# Reading a nanobody interface on a Marinobacter DUF1353 protein

The target is a DUF1353 domain-containing protein from Marinobacter, and the sequence used here may be one domain of it. The site combines two strand residues with neighbouring loops, offering aromatic rings, aliphatic side chains and a few charges.

Target sequence: MDTTVLQGGKWFSDLVHKYVENGQWVLTQSLFYFGTADPVIVPAGFRTDLDSVPRVPVVYAAFKGRAVRAAVVHDYLYASQQGKRFADQTFLKAMKHEGVPARWRYPIYWAVVLFGGSIYERKRS

The binder is a 112-residue nanobody, starting from this sequence: EVQLVESGGGLVQAGGSLRLSCVASGITLSNRDLAWYRQPPGNERDWVATIMGSKIKYADSVKGRFTVSRDNAKNTLYLQMNSLEPEDTATYYCWDAETKIWGQGTLVTVSS

The predicted pose of the binder on its target:
């Protein structure tokens, strides 16, 4: 699949995944994001239910799934405990590089900044 | 032991060209996912280009001016840089996705 359709030059790979159970997906191919000083690689085999980001259906539909790669990166950074501030800031960058308009990406970003702390702490183990 | 060694940097006038090389040892570069980054003085590393499989993707700031290629016989990744601008001044690094190893970098200075 050609990533040029999704806008944003810091993504090289498409999200490739399959549903496994109980609202969880597993990546069948690594996801690469080059928008940070060190690339973020979400490895194949990573399981996620995207619980670190808001999944309001209206927001998802408005983006036509374009924010899903950014949400996967955010969930991975929470799960790998790379620092909440770093994870949230990377999420904002990743949404921008997906082409998510500012009127949408900033409210989503602030939602994770303000309300994601308990989710981040639950993934600490 | 896996190593990546960049070379080919130097001082060049604006509008000039340079070709950077990244020579690998301990791994074979064919079919590997590789990237070029650059770190301007006093700034974070910034992505330049990536080659994965048969696809190559460039940062918007270098598109049309920089070209990535690899020579499997020499186990070398190249970055051809044309129409250089002072803003291209940076230490250039190559990176391997599998090992996550960075090279030591090669300095490119573009004078006005």
């Amino acid at each position: 699949m050609d990533t040029t359709v999704l806008q944003g030059g810091k993504w090289f790979s498409d999200l490739v995944h399959k549903y496994v159970e109980n609202g969880q997906w597993v990546l069948t191919q690594s996801l690469f994001y080059f928008g940070t000083a060190d690339p973020v690689i979400v490895p194949a085999g990573f399981r996620t239910d995207l619980d670190s980001v808001p999944r309001v259906p209206v927001v998802y539909a408005a983006f036509k799934g374009r924010a899903v790669r950014a949400a996967v990166v955010h969930d991975y950074l929470y799960a790998s405990q790379q620092g909440k501030r770093f994870a949230d800031q990377t999420f904002l960058k990743a949404m921008k590089h997906e082409g998510v308009p500012a009127r949408w990406r900033y409210p989503i970003y602030w939602a994770v900044v303000l309300f994601g702390g308990s989710i981040y702490e639950r993934k600490r183990s | 032991e896996v190593q990546l060694v960049e070379s080919g940097g130097g001082l060049v006038q604006a509008g000039g060209s340079l070709r950077l090389s990244c020579v690998a040892s301990g791994i074979t570069l064919s079919n590997r996912d590789l990237a070029w980054y650059r770190q301007p003085p006093g700034n974070e590393r910034d992505w330049v280009a990536t080659i994965m499989g048969s696809k190559i993707k460039y940062a918007d700031s270098v598109k049309g001016r920089f070209t990535v290629s690899r020579d499997n016989a020499k186990n070398t990744l190249y970055l051809q840089m044309n129409s250089l601008e002072p803003e291209d001044t940076a230490t250039y690094y190559c990176w391997d996705a599998e090992t996550k190893i960075w090279g030591q970098g090669t300095l490119v200075t573009v004078s006005s």

All structures and effects on binding described here are computed, not measured. Numbering is sequential along each chain and follows no antibody scheme. Each round makes one or two swaps in the parent sequence, meaning the best design so far.

In the starting model, the binder's CDR2 lies against target Phe12, Phe32 and Phe34, while its CDR3 covers target Phe32, Pro39 and Ile41. The framework contributes too, with binder Tyr37, Arg45 and Trp102 making polar contacts along the target stretch from Phe34 to Asp38.

## The edges of CDR2 and CDR3

What happens with I56T/K100Q, one swap in CDR2 and one in CDR3? Predicted binding is essentially unchanged. Binder residue 56 only grazes target Phe12 as either Ile or Thr, with Thr also brushing target Thr3. Gln100 rests on target Ile41 as Lys did, and the parent sequence stays.

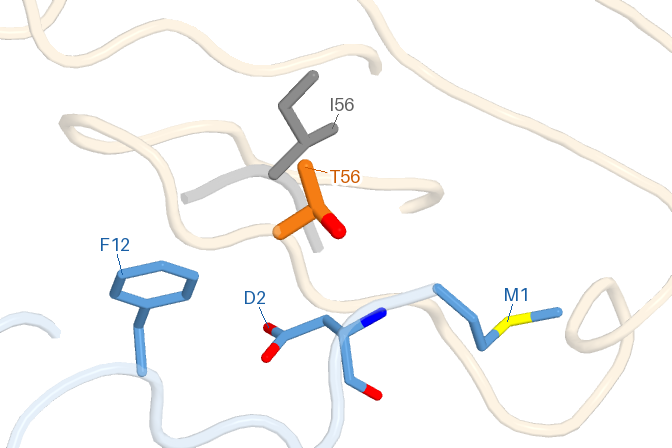
I56T is shown near target Met1, Asp2 and Phe12, with the old side chain gray, the new one orange and target residues blue. Throughout, dashed lines are the polar contacts of just the one model drawn; the description keeps to bonds found in a majority of the models.

Does E98D, which shortens an acidic side chain in CDR3, make a difference? It leaves predicted binding about where it was. Neither Glu nor Asp makes a lasting contact with the target, and the swap is set aside.

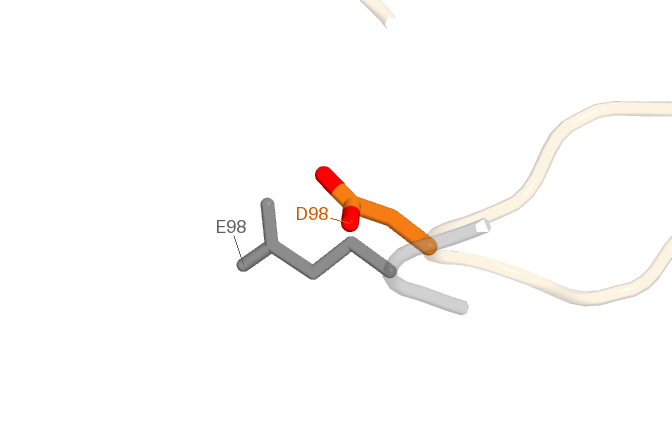
E98D is shown with no target residue close enough to be drawn.

## The aromatic patch

How does the binder respond to K55G/W95F, in CDR2 and CDR3? The pair is predicted to impair binding. In the parent sequence, Lys55 lies against target Phe12, and Trp95 covers target Pro39 and Ile41. Both replacements offer less surface for packing, but the variant cannot be placed reliably and neither swap can be singled out.

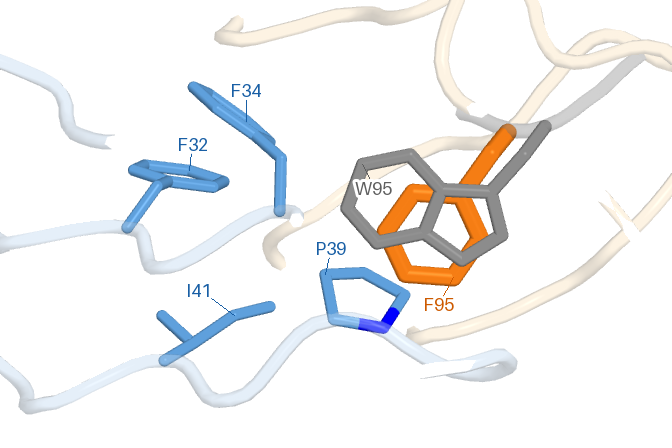
W95F is shown with target Phe32, Phe34, Pro39 and Ile41.

What about T50I/W95D, in the same two loops? Predicted binding is sharply reduced, and no dependable complex emerges. Binder Thr50 originally sits against target Phe12 and Phe34, where Ile would need more room. Asp95 would put a charge on the nonpolar surface that Trp covered, so either swap could be costly.

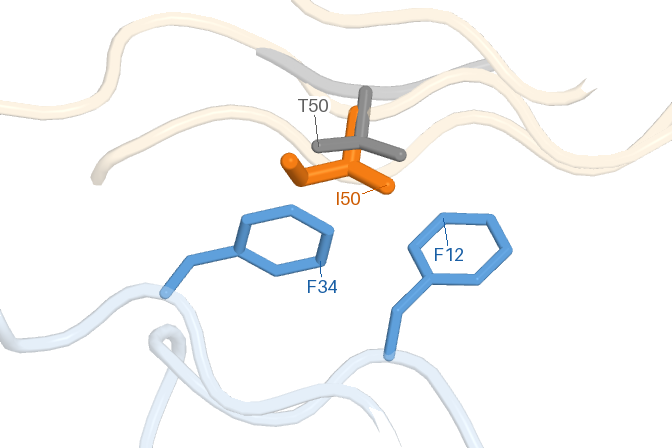
T50I is shown with target Phe12 and Phe34, the variant laid onto the earlier design's pose.

What follows from M52E/K57H, both in CDR2? Together they are predicted to diminish binding greatly. Binder Met52 normally nestles among target Phe12, Phe32 and Phe34, while Lys57 contacts target Gly9 and Phe12 and hydrogen-bonds to the backbone of target Trp11. A carboxylate among three rings is a plausible problem, though the pose is uncertain and His57 may share the cost.

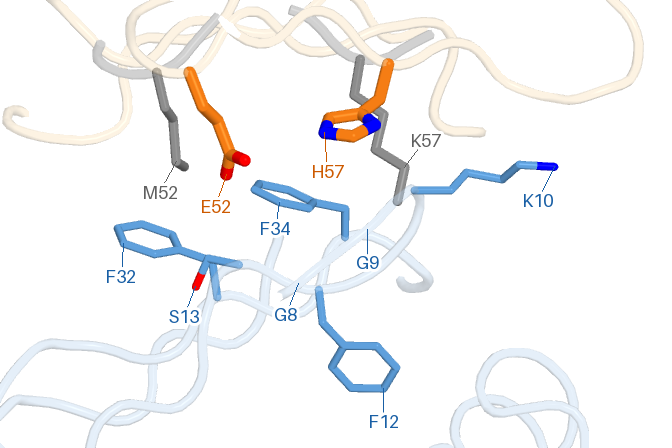
M52E/K57H is shown with target residues including Gly9, Phe12, Phe32 and Phe34.

How does another CDR2 pair, T50W/K57I, fare? It is predicted to impair binding severely, leaving no trustworthy pose. Trp is far larger than the Thr that fits against target Phe12 and Phe34, and the Ile side chain cannot hydrogen-bond to the target backbone as Lys57 does. Crowding and lost polarity are both possible causes.

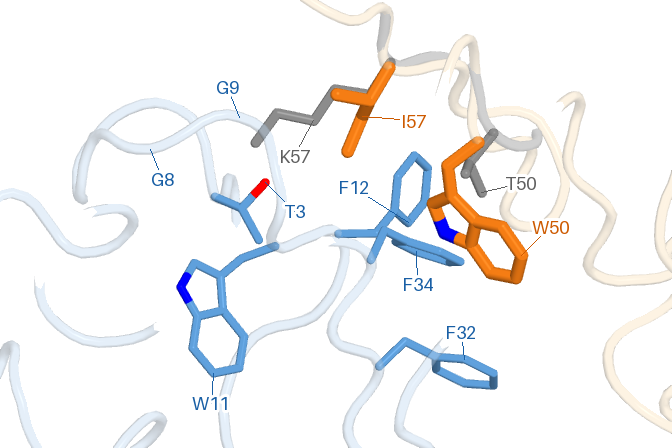
T50W/K57I is shown with target residues including Gly9, Trp11, Phe12 and Phe34, the variant laid onto the earlier design's pose.

What do the chemically milder CDR2 swaps T50I/K55R do? Predicted binding again falls steeply. Both original residues touch target Phe12, and the variant's placement is too uncertain to read new contacts. Every enlargement of binder Thr50 has accompanied a large loss, which hints at limited room, but each came with a second swap.

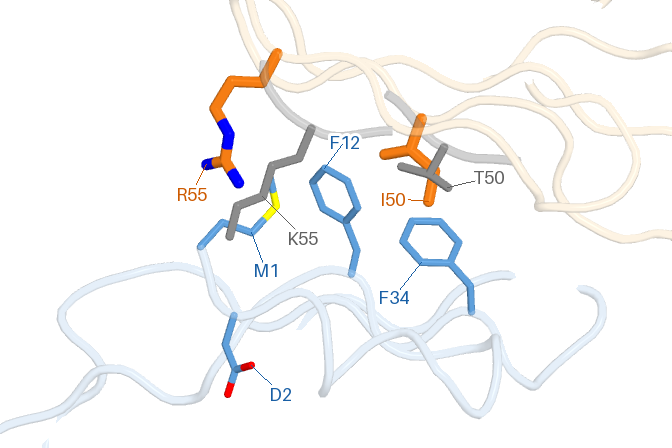
T50I/K55R is shown with target Met1, Asp2, Phe12 and Phe34.

And M52I/K100R, in CDR2 and CDR3? Predicted binding holds roughly steady. Binder Ile52 meets the same three target phenylalanines as Met, suggesting that this position accepts another nonpolar side chain of similar size. Arg100 only skims target Ile41 and Tyr76, where Lys rested on Ile41, and the pair is not kept.

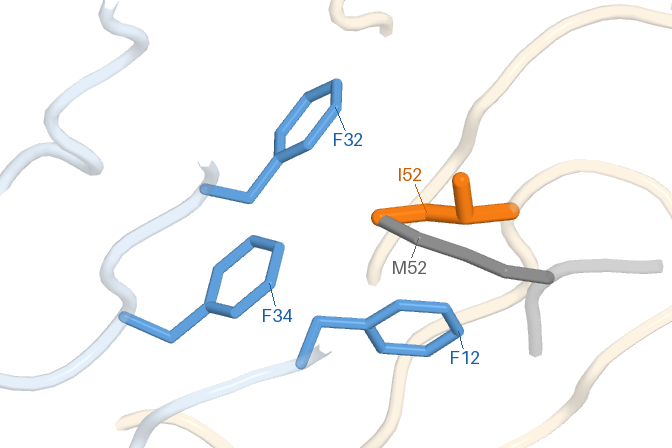
M52I is shown with target Phe12, Phe32 and Phe34.

What does a longer CDR3 side chain do in A97M? Predicted binding is about the same. Ala97 touches only target Phe32, whereas Met also reaches target Phe34 and Ile41, and binder Glu44 gains a salt bridge to target Lys93. However, binder Met52 loses Phe34 and binder Trp95 loses Ile41. Met97 seems to take over its neighbours' contacts, and the starting design remains the parent sequence.

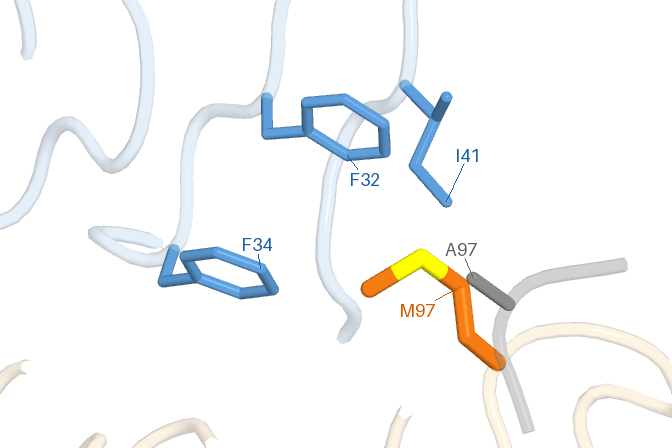
A97M is shown with target Phe32, Phe34 and Ile41.

## The target loop around Lys10

What comes of K57Q/E98D, in CDR2 and CDR3? This round is predicted to improve binding, and both swaps enter the parent sequence. Binder Gln57 settles against target Lys10, giving up the contacts Lys57 made with target Gly9, Trp11 and Phe12. Asp98 remains out of steady contact and had no clear effect alone, so the gain probably comes from K57Q. A neutral amide may suit the neighbourhood of a target lysine better than another positive charge.

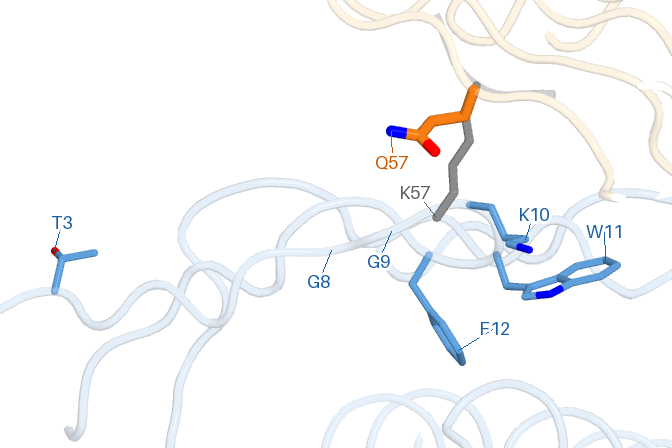
K57Q is shown with target residues including Gly9, Lys10, Trp11 and Phe12.

What if the same position becomes aromatic, with Q57Y? Predicted binding is reduced, so Gln stays. Tyr57 leaves target Lys10 for target Ser13 and Phe34, while binder Asp60 comes to rest on Lys10. Removing the positive charge is evidently not enough, and a slim, flexible polar side chain may fit this loop better than a ring.

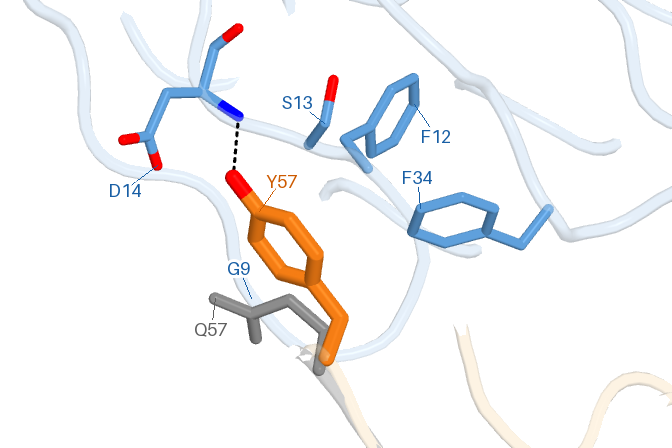
Q57Y is shown with target residues including Gly9, Ser13 and Phe34, the old binder laid onto the new pose.

## The strand surface at Phe32 and Ile41

How does CDR3 take a ring in A97Y? The swap is predicted to diminish binding markedly. Tyr keeps Ala's contact with target Phe32 and adds target Ile41, but binder Met52 loses target Phe34 and binder Trp102 loses its hydrogen bond to target Asp38. Since flexible Met was tolerated here, the rigid ring probably pushes neighbouring contacts apart.

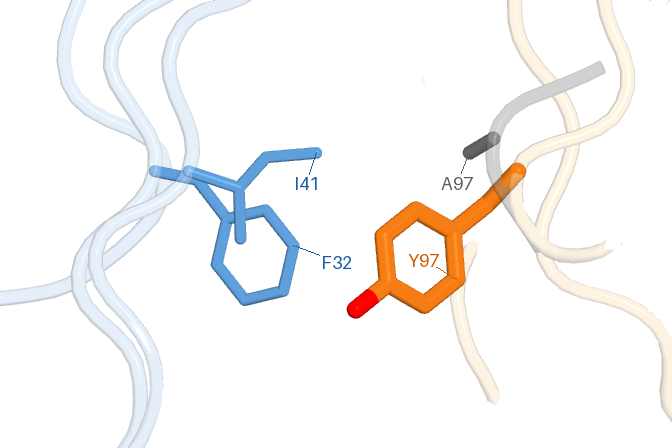
A97Y is shown with target Phe32 and Ile41.

What is the effect of A97V/K100G, both in CDR3? Predicted binding drops. Val97 makes only glancing contact with target Phe32 and Ile41, and Gly100 gives up Lys's hold on Ile41. Binder Trp95 also loses Ile41, and binder Trp102 loses target Asp38 and Pro39. This whole edge appears to loosen, though the two swaps cannot be separated.

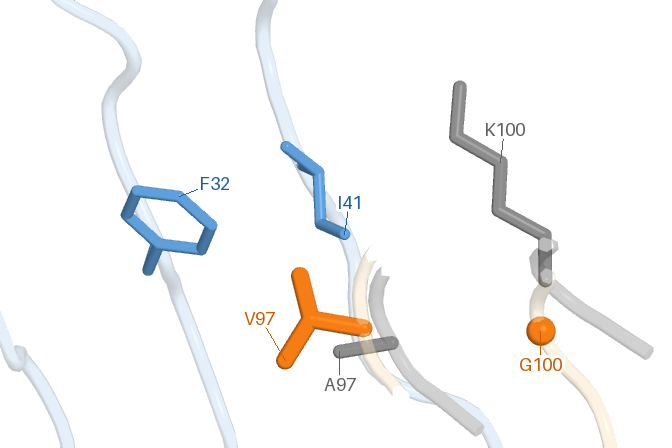
A97V/K100G is shown with target Phe32 and Ile41.

Can aromatic residues be exchanged, as in Y58W/W95Y across CDR2 and CDR3? The exchange is predicted to impair binding. Binder residue 58 just brushes target Lys10 either way. Trp95 in the current parent sequence spans target Phe32, Pro39 and Ile41, while Tyr reaches only Pro39. That lost coverage is the likelier cause, despite new contacts from binder Gln57 to the target Phe12 backbone and from binder Asp60 to target Lys10.

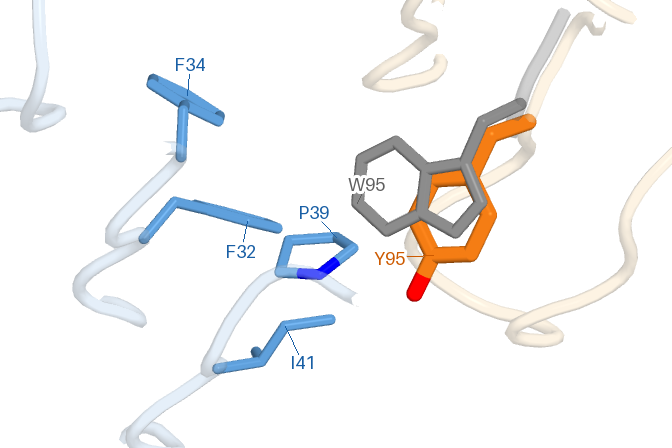
W95Y is shown with target Phe32, Phe34, Pro39 and Ile41.

What does the single CDR3 swap K100F bring? Predicted binding is reduced. Phe lies on target Ile41 just as Lys does, but binder Ala97 loses target Phe32. The ring may disturb how the loop sits, even beside a nonpolar partner.

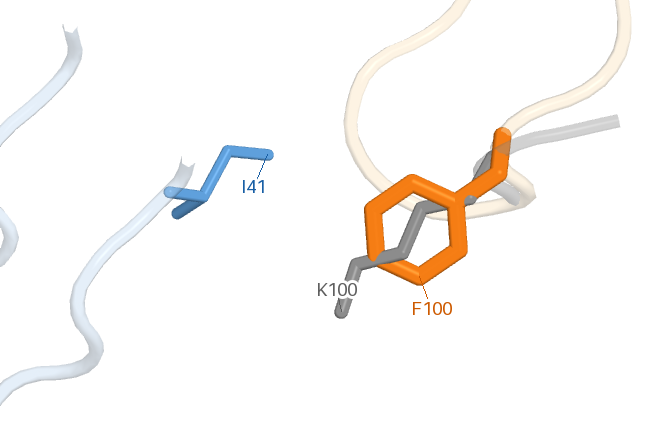
K100F is shown with target Ile41.

What about K100Q on its own? It is predicted to boost binding and joins the parent sequence. Gln keeps Lys's contact with target Ile41, so the contacts do not explain the gain, although shedding a charge beside a nonpolar residue could help. The same swap had no clear predicted effect in the first round, so its value may depend on the accompanying residues.

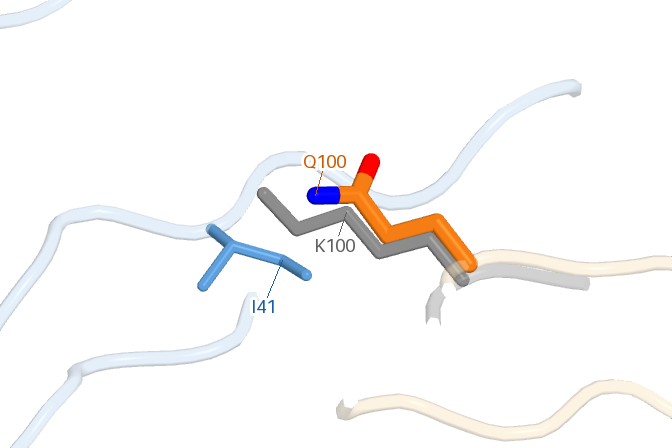
K100Q is shown with target Ile41.

## CDR1, CDR2 and the loop around Asp14

How do the conservative swaps L29I/K55R, in CDR1 and CDR2, turn out? They are predicted to impair binding heavily. Binder residue 29 makes no lasting target contact in either form. Lys55 by now forms a salt bridge with target Asp14, but Arg lies against target Leu6 and Phe12 instead. The binder shifts, with its Trp47, Met52 and Gln57 losing target Trp11, Ser13 and Lys10 respectively, and new contacts elsewhere do not compensate. The lost bridge is a plausible cause, though L29I could also alter CDR1's shape.

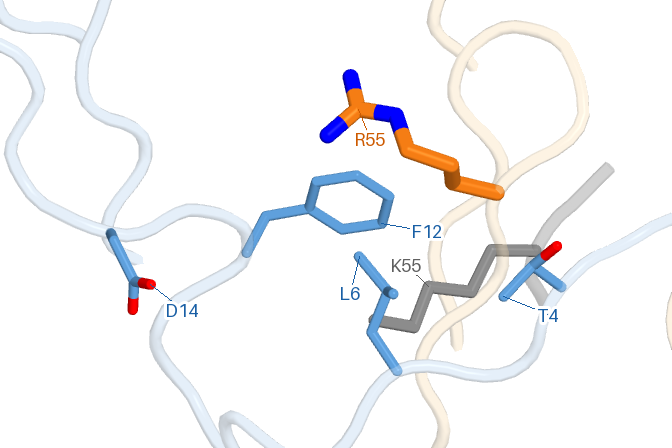
K55R is shown with target Thr4, Leu6, Phe12 and Asp14.

What happens with D33Y/Y58R, also in CDR1 and CDR2? Predicted binding is greatly reduced. Binder Asp33 has no steady partner, whereas Tyr reaches target Phe12 and Phe32. Arg58 grazes target Val5 where Tyr grazed target Lys10. The binder again moves, its Met52 losing target Ser13 and Phe32 and its Trp47 losing target Trp11. The new ring may displace Met52, or Arg58 may be repelled by Lys10.

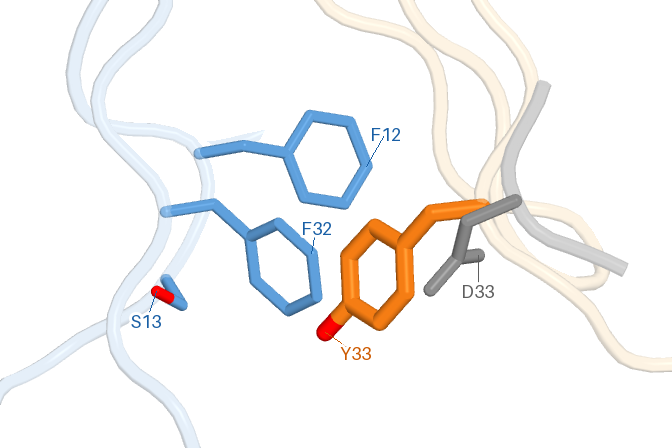
D33Y is shown with target Phe12, Ser13 and Phe32.

## The whole interface

The best design carries K57Q/E98D/K100Q. Its predicted binding is much improved over the start, and the modelled interface is moderately confident.

Final sequence: EVQLVESGGGLVQAGGSLRLSCVASGITLSNRDLAWYRQPPGNERDWVATIMGSKIQYADSVKGRFTVSRDNAKNTLYLQMNSLEPEDTATYYCWDADTQIWGQGTLVTVSS

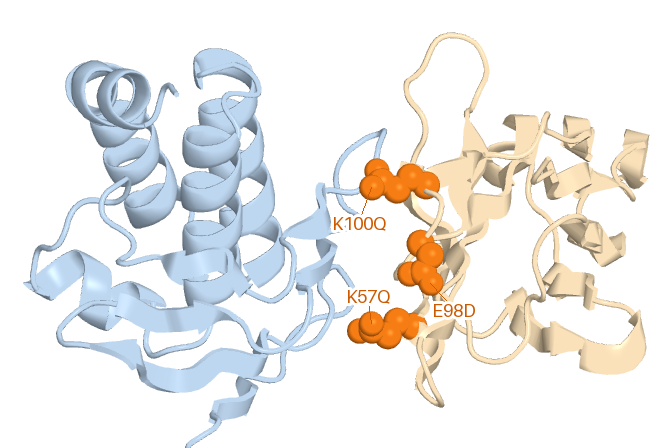
The whole final complex is shown with the target pale blue, the binder pale orange and side chains that differ from the start as orange spheres.

The predictions favor a broad aromatic side chain at binder position 95, where Trp covers target Phe32, Pro39 and Ile41. Against the target phenylalanines, they favor compact Thr50, nonpolar Met52 and small Ala97 on the binder. Ile52 and Met97 appear tolerated.

Around this core, they favor flexible polar side chains. Binder Gln57 lies on target Lys10 and hydrogen-bonds to the target Gly9 backbone, binder Gln100 rests on target Ile41, and binder Lys55 pairs with target Asp14.

The framework contacts are never varied but form much of the modelled interface. Binder Tyr37 and Arg45 hydrogen-bond to the target backbone at Phe34 and Ala37, and binder Arg45 and Trp102 hold target Asp38. Binder Trp47 lies against target Lys10, Trp11 and Phe34, while binder Asp60 forms a salt bridge with Lys10.

The predictions argue against the rings tried at binder positions 57, 97 and 100. With less certainty, because those swaps came in pairs, they also disfavor shrinking Trp95, enlarging Thr50, putting a charge at 52 and replacing Lys55. Above all, they favor side chains that fit without displacing their neighbours' contacts.